How does a small protein grip a surface where greasy side chains sit right beside charged ones? The target, a plasmid stabilisation system family protein from Pseudomonadota, offers leucines, valines and aromatic rings interspersed with arginines and an aspartate. A binder has to cover the nonpolar parts while leaving the charges with a partner or access to water.

The target sequence: MQVEWHPLALEDRDVIVAYLELLNPNAASSVLRGLVLAGDSLALFPTRGRVGLATGTRELVAVWPYLIVYEVDMSSDTARILRIWHVAQDRP

The starting minibinder, 92 residues long: MSLFEKIKEKLEKGIENPESKKAVIKDIKEVIEMVKSSEEANLSEKDREELIEDLKNLLEMVEAHPERKMGKDEMQNYYYYMFVIAFKYLGK

Co-folded model of the target and the binder:
Amino acid sequence: MQVEWHPLALEDRDVIVAYLELLNPNAASSVLRGLVLAGDSLALFPTRGRVGLATGTRELVAVWPYLIVYEVDMSSDTARILRIWHVAQDRP
Amino acid sequence: MSLFEKIKEKLEKGIENPESKKAVIKDIKEVIEMVKSSEEANLSEKDREELIEDLKNLLEMVEAHPERKMGKDEMQNYYYYMFVIAFKYLGK
Repeated sequence: MQVEWHPLALEDRDVIVAYLELLNPNAASSVLRGLVLAGDSLALFPTRGRVGLATGTRELVAVWPYLIVYEVDMSSDTARILRIWHVAQDRP
Repeated sequence: MSLFEKIKEKLEKGIENPESKKAVIKDIKEVIEMVKSSEEANLSEKDREELIEDLKNLLEMVEAHPERKMGKDEMQNYYYYMFVIAFKYLGK
């Protein structure tokens, strides 16, 4: 299965890493590594995330407090990462 | 069993029944030692060094993770990440 990062998810990741670089560069590196590894795991374990809030999505707590929202598109054999969310902020 | 199959078996047990931060650390260290001591025909010296480096970086992430914040889901994540790292170099 392929893993695809939607442009919005790449932007979310860049914003998170940039924010953390200001506070603690070591934390930024660790979180980026965790997000990349979590995304890559979906190629091997596409259903490891729980069923998401939005219809047709799944959610994976990649590196607390960051949550990956993704979909599994069986027609294209792709796990598509849609967004990265902070579990403690503005939860619906 | 191949090196990858031995590693895979260990990691599947950890995903199914994660025990503790200490056990995650022990399992990562054991995988590192298995990689160092194994003669794997399809694993170049460069790839062996990179695989070990990736596992050591993951070990650092786990060691820095406070035990109070490492629940079952967090421990499972680390076992998934070890699997992803191993598969990158050995998954053929």

All structures here are modeled, and every effect on binding is an estimate that no experiment has checked. Each variant is built on, and compared with, the best design so far, called the template. Replacements are always in the binder.

Q: What does N77L+I85T+F87Y do in the binder's fourth helix?

A: Predicted binding is much weaker. In the template, binder Asn77 hydrogen-bonds to target Arg48 and the backbone of target Val61 and Ala62, while binder Ile85 and Phe87 rest on target Leu37 and Leu44, respectively. Leucine cannot make those hydrogen bonds, a plausible cost, but the variant has no reliable bound model to inspect.

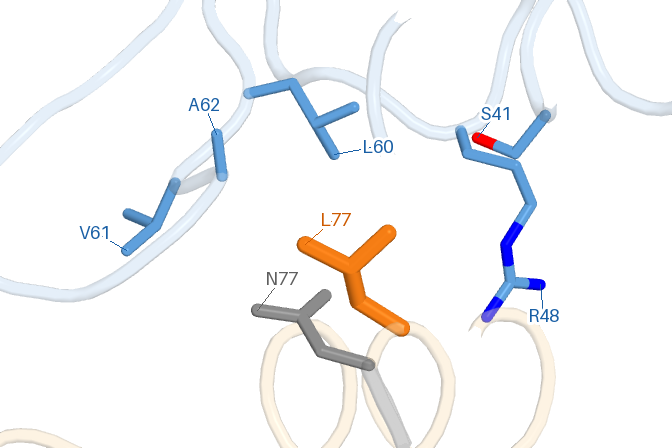
N77L near target Arg48, Val61 and Ala62, with the old side chain gray, the new one orange and target residues blue. Throughout, dashed lines are the polar contacts of just the one model drawn; only those that persist from model to model count as bonds in the text.

Q: How does A64M+H65M+K69F fare, in helix 3 and the following loop?

A: Predicted affinity is higher, and this becomes the template. Of the old residues, only Lys69 even grazes the target, at Trp64. Now binder Met65 and Phe69 both lie against that tryptophan, and binder Met64 reaches target Ala27. Covering the broad indole ring with nonpolar groups probably helps.

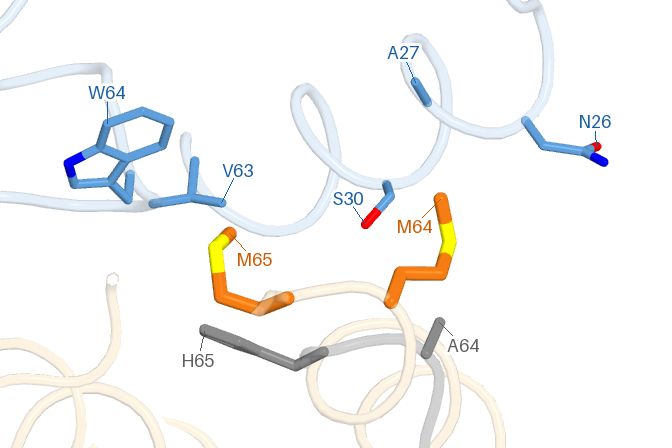
A64M and H65M beside target Ala27, Val63 and Trp64.

Q: What comes of the aromatic replacements F69Y+E74F?

A: Predicted binding is essentially unchanged, so the template stays. Binder Tyr69 meets target Trp64 as phenylalanine does. In helix 4, Phe74 turns a glancing contact into packing against target Val61, Val63 and Trp64, yet the added contact brings no evident benefit.

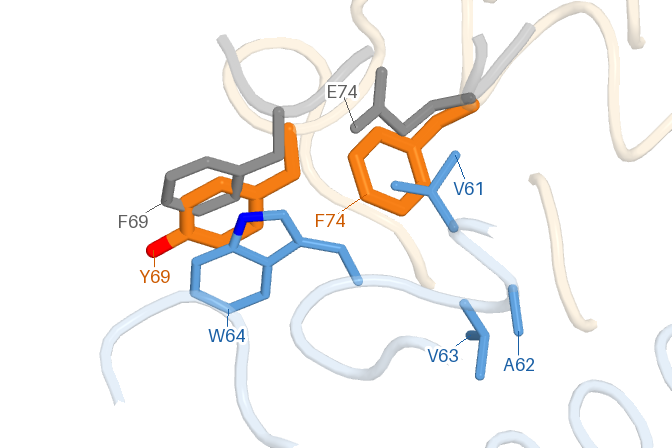
E74F and F69Y with target Val61, Val63 and Trp64.

Q: And Y78V+Y81N, which exchanges two tyrosines in helix 4?

A: Predicted affinity is far lower. Binder Tyr78 only brushes target Val63, but binder Tyr81 covers target Leu37 and Ala38 and hydrogen-bonds to the backbone of target Ala62. Losing that second ring is the likelier cause, though the variant yields no trustworthy complex.

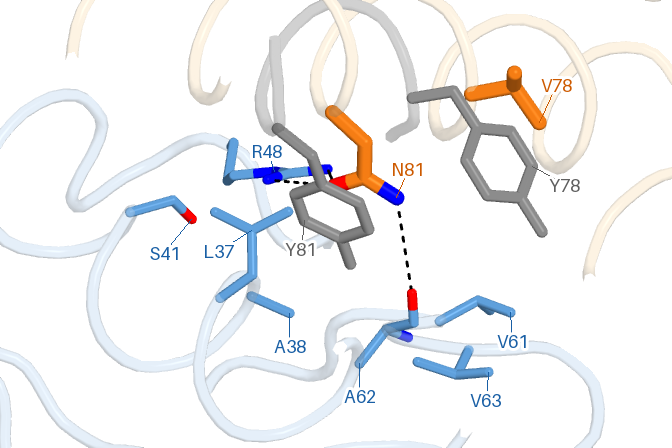
Y81N and Y78V near target Leu37, Ala38, Ala62 and Val63.

Q: What happens with N57I+V84T+F87S?

A: Predicted binding is much stronger, and all three replacements carry forward. In helix 3, Ile57 lies along target Arg33, as asparagine did. Binder Thr84 keeps target Asp40 and Ser41 and adds Leu37 and Leu44, a mixed patch that may suit its hydroxyl and methyl groups. Binder Ser87 largely lets go of target Leu44.

Elsewhere, binder Glu53 and Asp54 gain salt bridges to target Arg33, and binder Glu60 hydrogen-bonds to target Ser30. These may outweigh the bonds lost from binder Asn77 and Tyr81 to the target backbone, but no single replacement can take the credit.

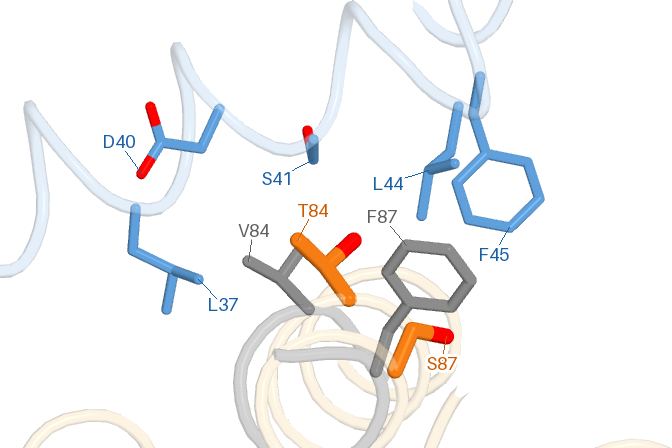
V84T and F87S beside target Leu37, Asp40, Ser41 and Leu44.

Q: What is the effect of two new glutamates, I57E+P66E?

A: The variant has much lower predicted affinity. Binder Glu57 still touches target Arg33, but the neighboring salt bridges to that arginine disappear, as does the bond to target Ser30. Another carboxylate may crowd an already acidic stretch. In the binder loop, replacing Pro66 also removes a contact with target Trp64.

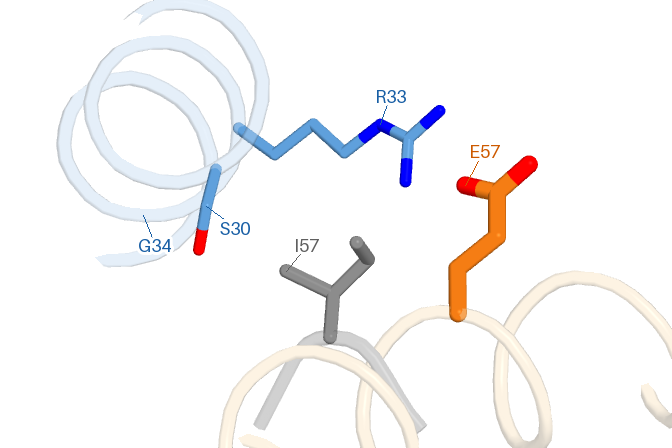
I57E with target Ser30, Arg33 and Gly34.

Q: Where does M65A+D73E+E74F lead?

A: To far weaker predicted binding. In helix 4, Glu73 adds a salt bridge to target Arg50 and Phe74 meets target Val61, while the loop's Ala65 still touches target Trp64. However, binder Met61, Met64 and Tyr81 lose target Leu37, Val63 and Leu60, respectively. That nonpolar packing may be worth more than the additions.

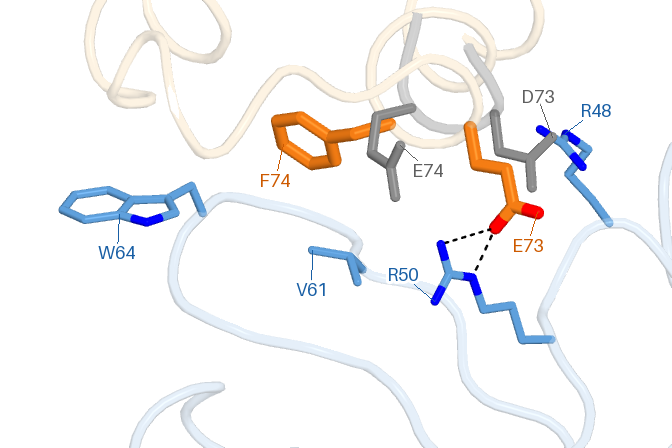
D73E and E74F near target Arg48, Arg50 and Val61.

Q: How about E60K+N77Y+Y80N?

A: Predicted affinity is much lower, with no dependable bound arrangement. In the template, binder Glu60 hydrogen-bonds to target Ser30, binder Asn77 does so to target Arg48, and binder Tyr80 leans on target Phe45 and Arg48. A reversed charge, added bulk and a missing ring could each disturb these contacts.

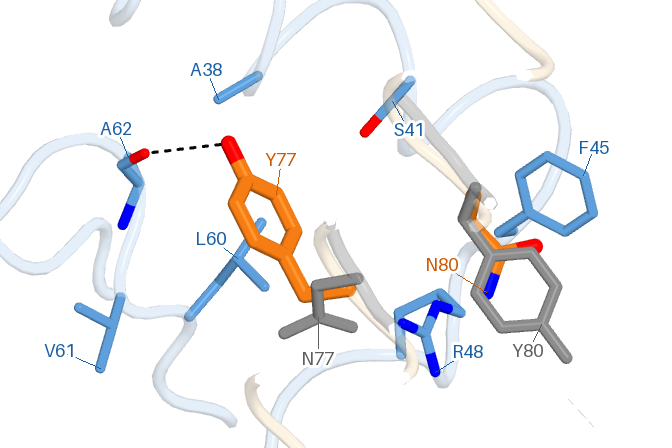
N77Y and Y80N with target Phe45, Arg48 and Val61.

Q: What does I57E+P66N+F83Y change?

A: It makes predicted binding much weaker. With binder Glu57, the salt bridges to target Arg33 and the bond to target Ser30 vanish again, and binder Asn66 loses target Trp64. In helix 4, Tyr83 keeps target Phe45 but releases Leu44. Both Glu57 variants also replace binder Pro66, so the two effects cannot be separated.

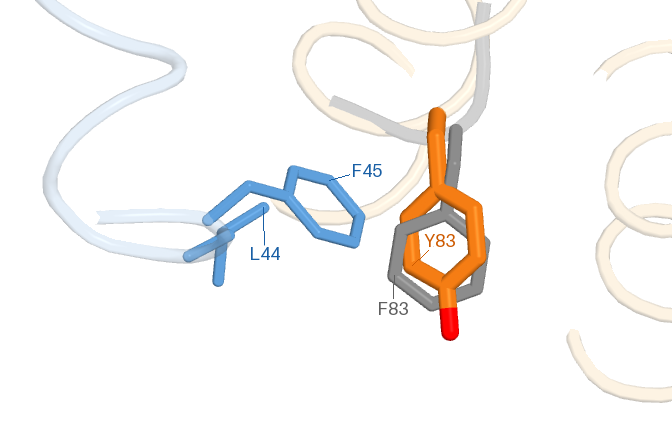
F83Y beside target Leu44 and Phe45.

Q: What follows from F4Y+L58V, in helices 1 and 3?

A: Predicted affinity is higher, giving a new template. Binder position 4 has no lasting target contact in either form, and binder Val58 skims target Leu37 just as leucine did. Some contacts are even lost, including binder Phe83 on target Leu44. The contacts do not explain this gain.

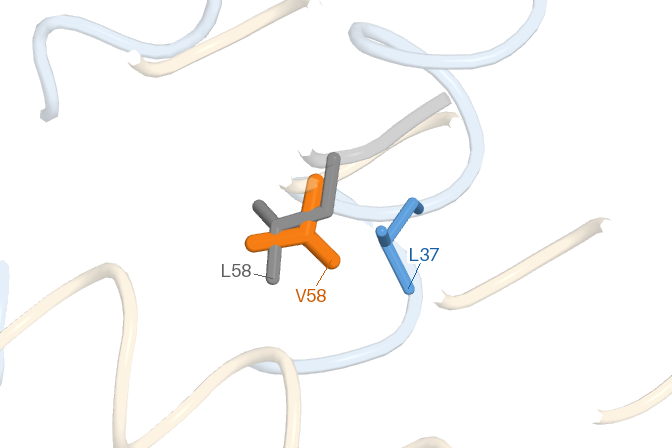
L58V next to target Leu37.

Q: How does helix 4 take D73L+Y81A+F83V?

A: Predicted binding comes out far weaker. Binder Tyr81 spans target Leu37, Ala38, Ser41 and Leu60, whereas alanine scarcely reaches the serine, probably leaving a hollow. Binder Leu73 trades a backbone hydrogen bond with target Arg48 for packing against target Arg50, and binder Val83 retains target Phe45. These changes may share the blame.

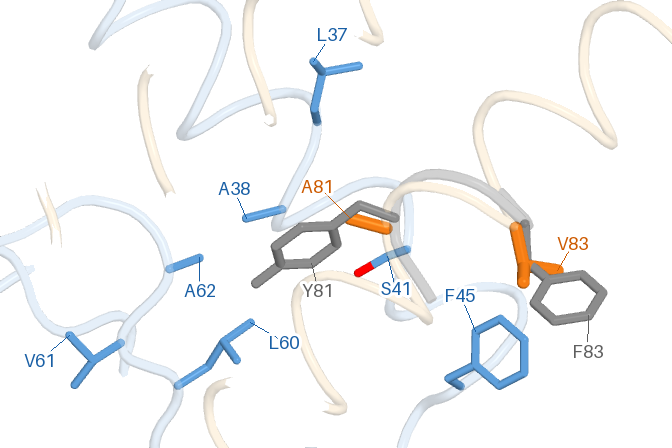
Y81A and F83V with target Leu37, Ser41, Phe45 and Leu60.

Q: What about P66G+F69V+Y81A?

A: Predicted affinity is far lower, and no convincing complex emerges. The variant removes the binder's Pro66 and Phe69 rings from target Trp64, along with the wide reach of binder Tyr81. Smaller side chains presumably leave both patches poorly covered, and glycine may loosen the loop.

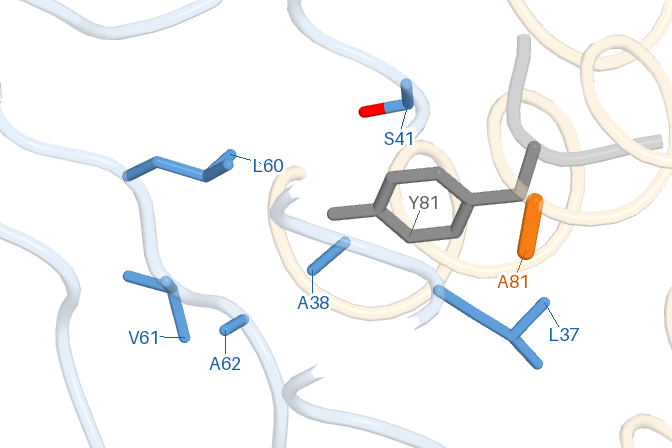
Y81A near target Leu37, Ala38, Ser41 and Leu60.

Q: How does P66A+Y80E compare with the template?

A: Its predicted binding is much weaker. Binder Glu80 still contacts target Phe45 and Arg48 and even forms a salt bridge with the arginine. But binder Ala66 loses target Trp64, binder Met64 loses target Val31 and Val63, and binder Met65 loses target Val61. Charge pairing apparently cannot make up for this packing.

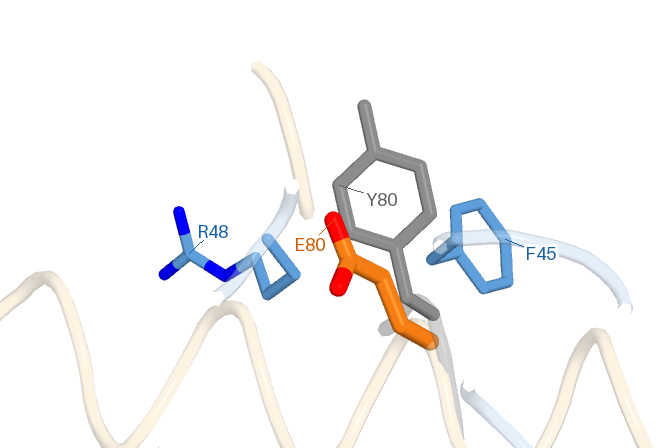
Y80E beside target Phe45 and Arg48.

Q: What results from D54T+M65Y+F69D?

A: Much lower predicted affinity. Binder Tyr65 preserves contact with target Val61 and Trp64, but binder Asp69 hardly reaches that tryptophan, and a small carboxylate is probably a poor cover for it. In helix 3, Thr54 gives up faint contacts with target Arg33 and Leu37, while binder Met64 slips off target Val31 and Val63.

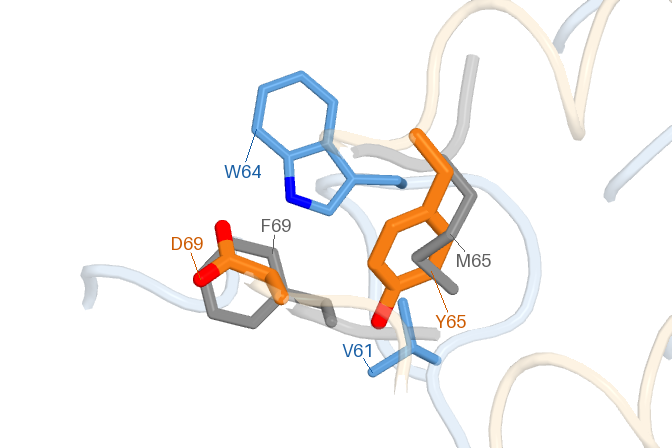
M65Y and F69D with target Val61 and Trp64.

Q: What does M75K+I85V do in helix 4?

A: Predicted binding is stronger, and both replacements join the template. Binder position 75 makes no sustained target contact before or after. Binder Val85 stays on target Leu37, which binder Ile57 and Val58 now also press against. The shorter side chain may let helix 3 settle closer, though its effect is not isolated.

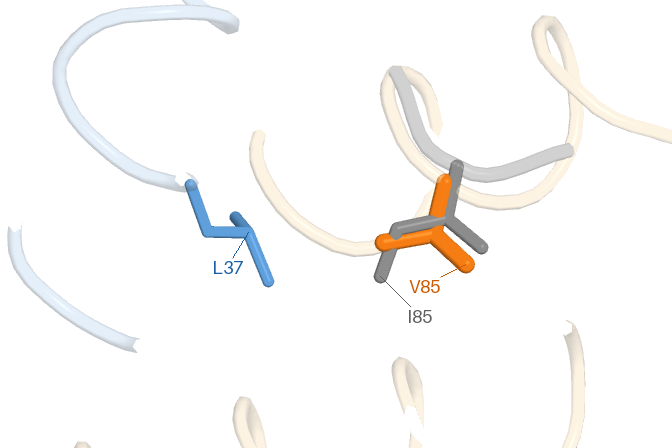
I85V next to target Leu37.

Q: How does I57Y+M65F+Y80Q turn out?

A: Predicted affinity is much lower, and the binder cannot be placed reliably. Tyrosine may be too bulky where binder Ile57 meets target Arg33 and Leu37. Phenylalanine is less pliable than methionine against target Val61 and Trp64, and glutamine offers no ring to target Phe45 and Arg48. Any of these could contribute.

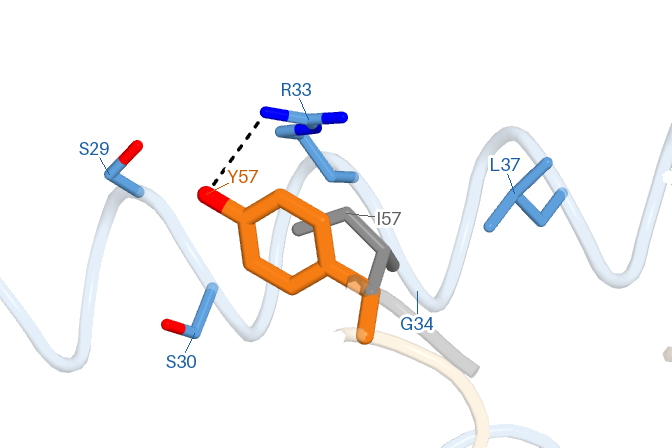
I57Y near target Ser30, Arg33 and Leu37.

The best design overall carries F4Y+N57I+L58V+A64M+H65M+K69F+M75K+V84T+I85V+F87S. Its predicted binding is far stronger than the starting design's, and its interface is modeled with confidence.

Its sequence: MSLYEKIKEKLEKGIENPESKKAVIKDIKEVIEMVKSSEEANLSEKDREELIEDLKIVLEMVEMMPERFMGKDEKQNYYYYMFTVASKYLGK

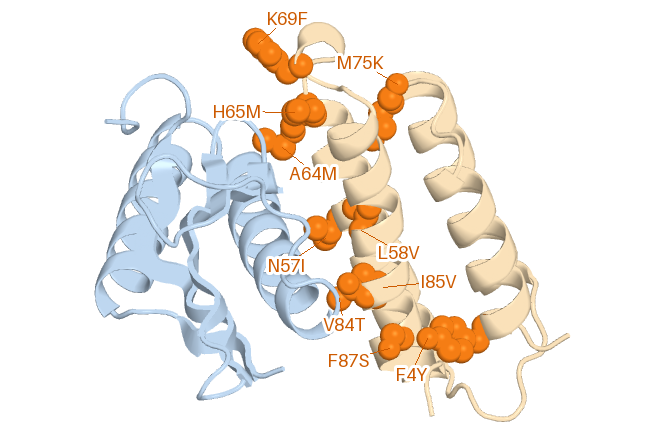
The final complex, with the target pale blue, the binder pale orange and side chains that differ from the start as orange spheres.

What this target wants, according to the predictions, is broad nonpolar coverage edged with hydrogen bonds. They favor binder Met65, Pro66 and an aromatic residue at 69 around target Trp64, with binder Met61 and Met64 on the nearby target valines. Target Leu37 is suited by the binder's branched Ile57, Val58 and Val85, plus the large ring of Tyr81. Binder Tyr80 and Phe83 cover target Phe45, and the small, partly polar Thr84 faces target Asp40 and Ser41. At the edges, binder Asp73, Gln76 and Asn77 hydrogen-bond to target Arg48, binder Glu74 pairs with target Arg50, and binder Glu60 with target Ser30.

The predictions disfavor variants that shrink binder Tyr81, strip the rings from binder positions 66, 69 or 80, replace binder Asn77 with a larger, less polar residue, or put glutamate at 57. Because replacements come in groups, these preferences are inferences, as is the broader pattern that a new salt bridge does not repay lost nonpolar packing.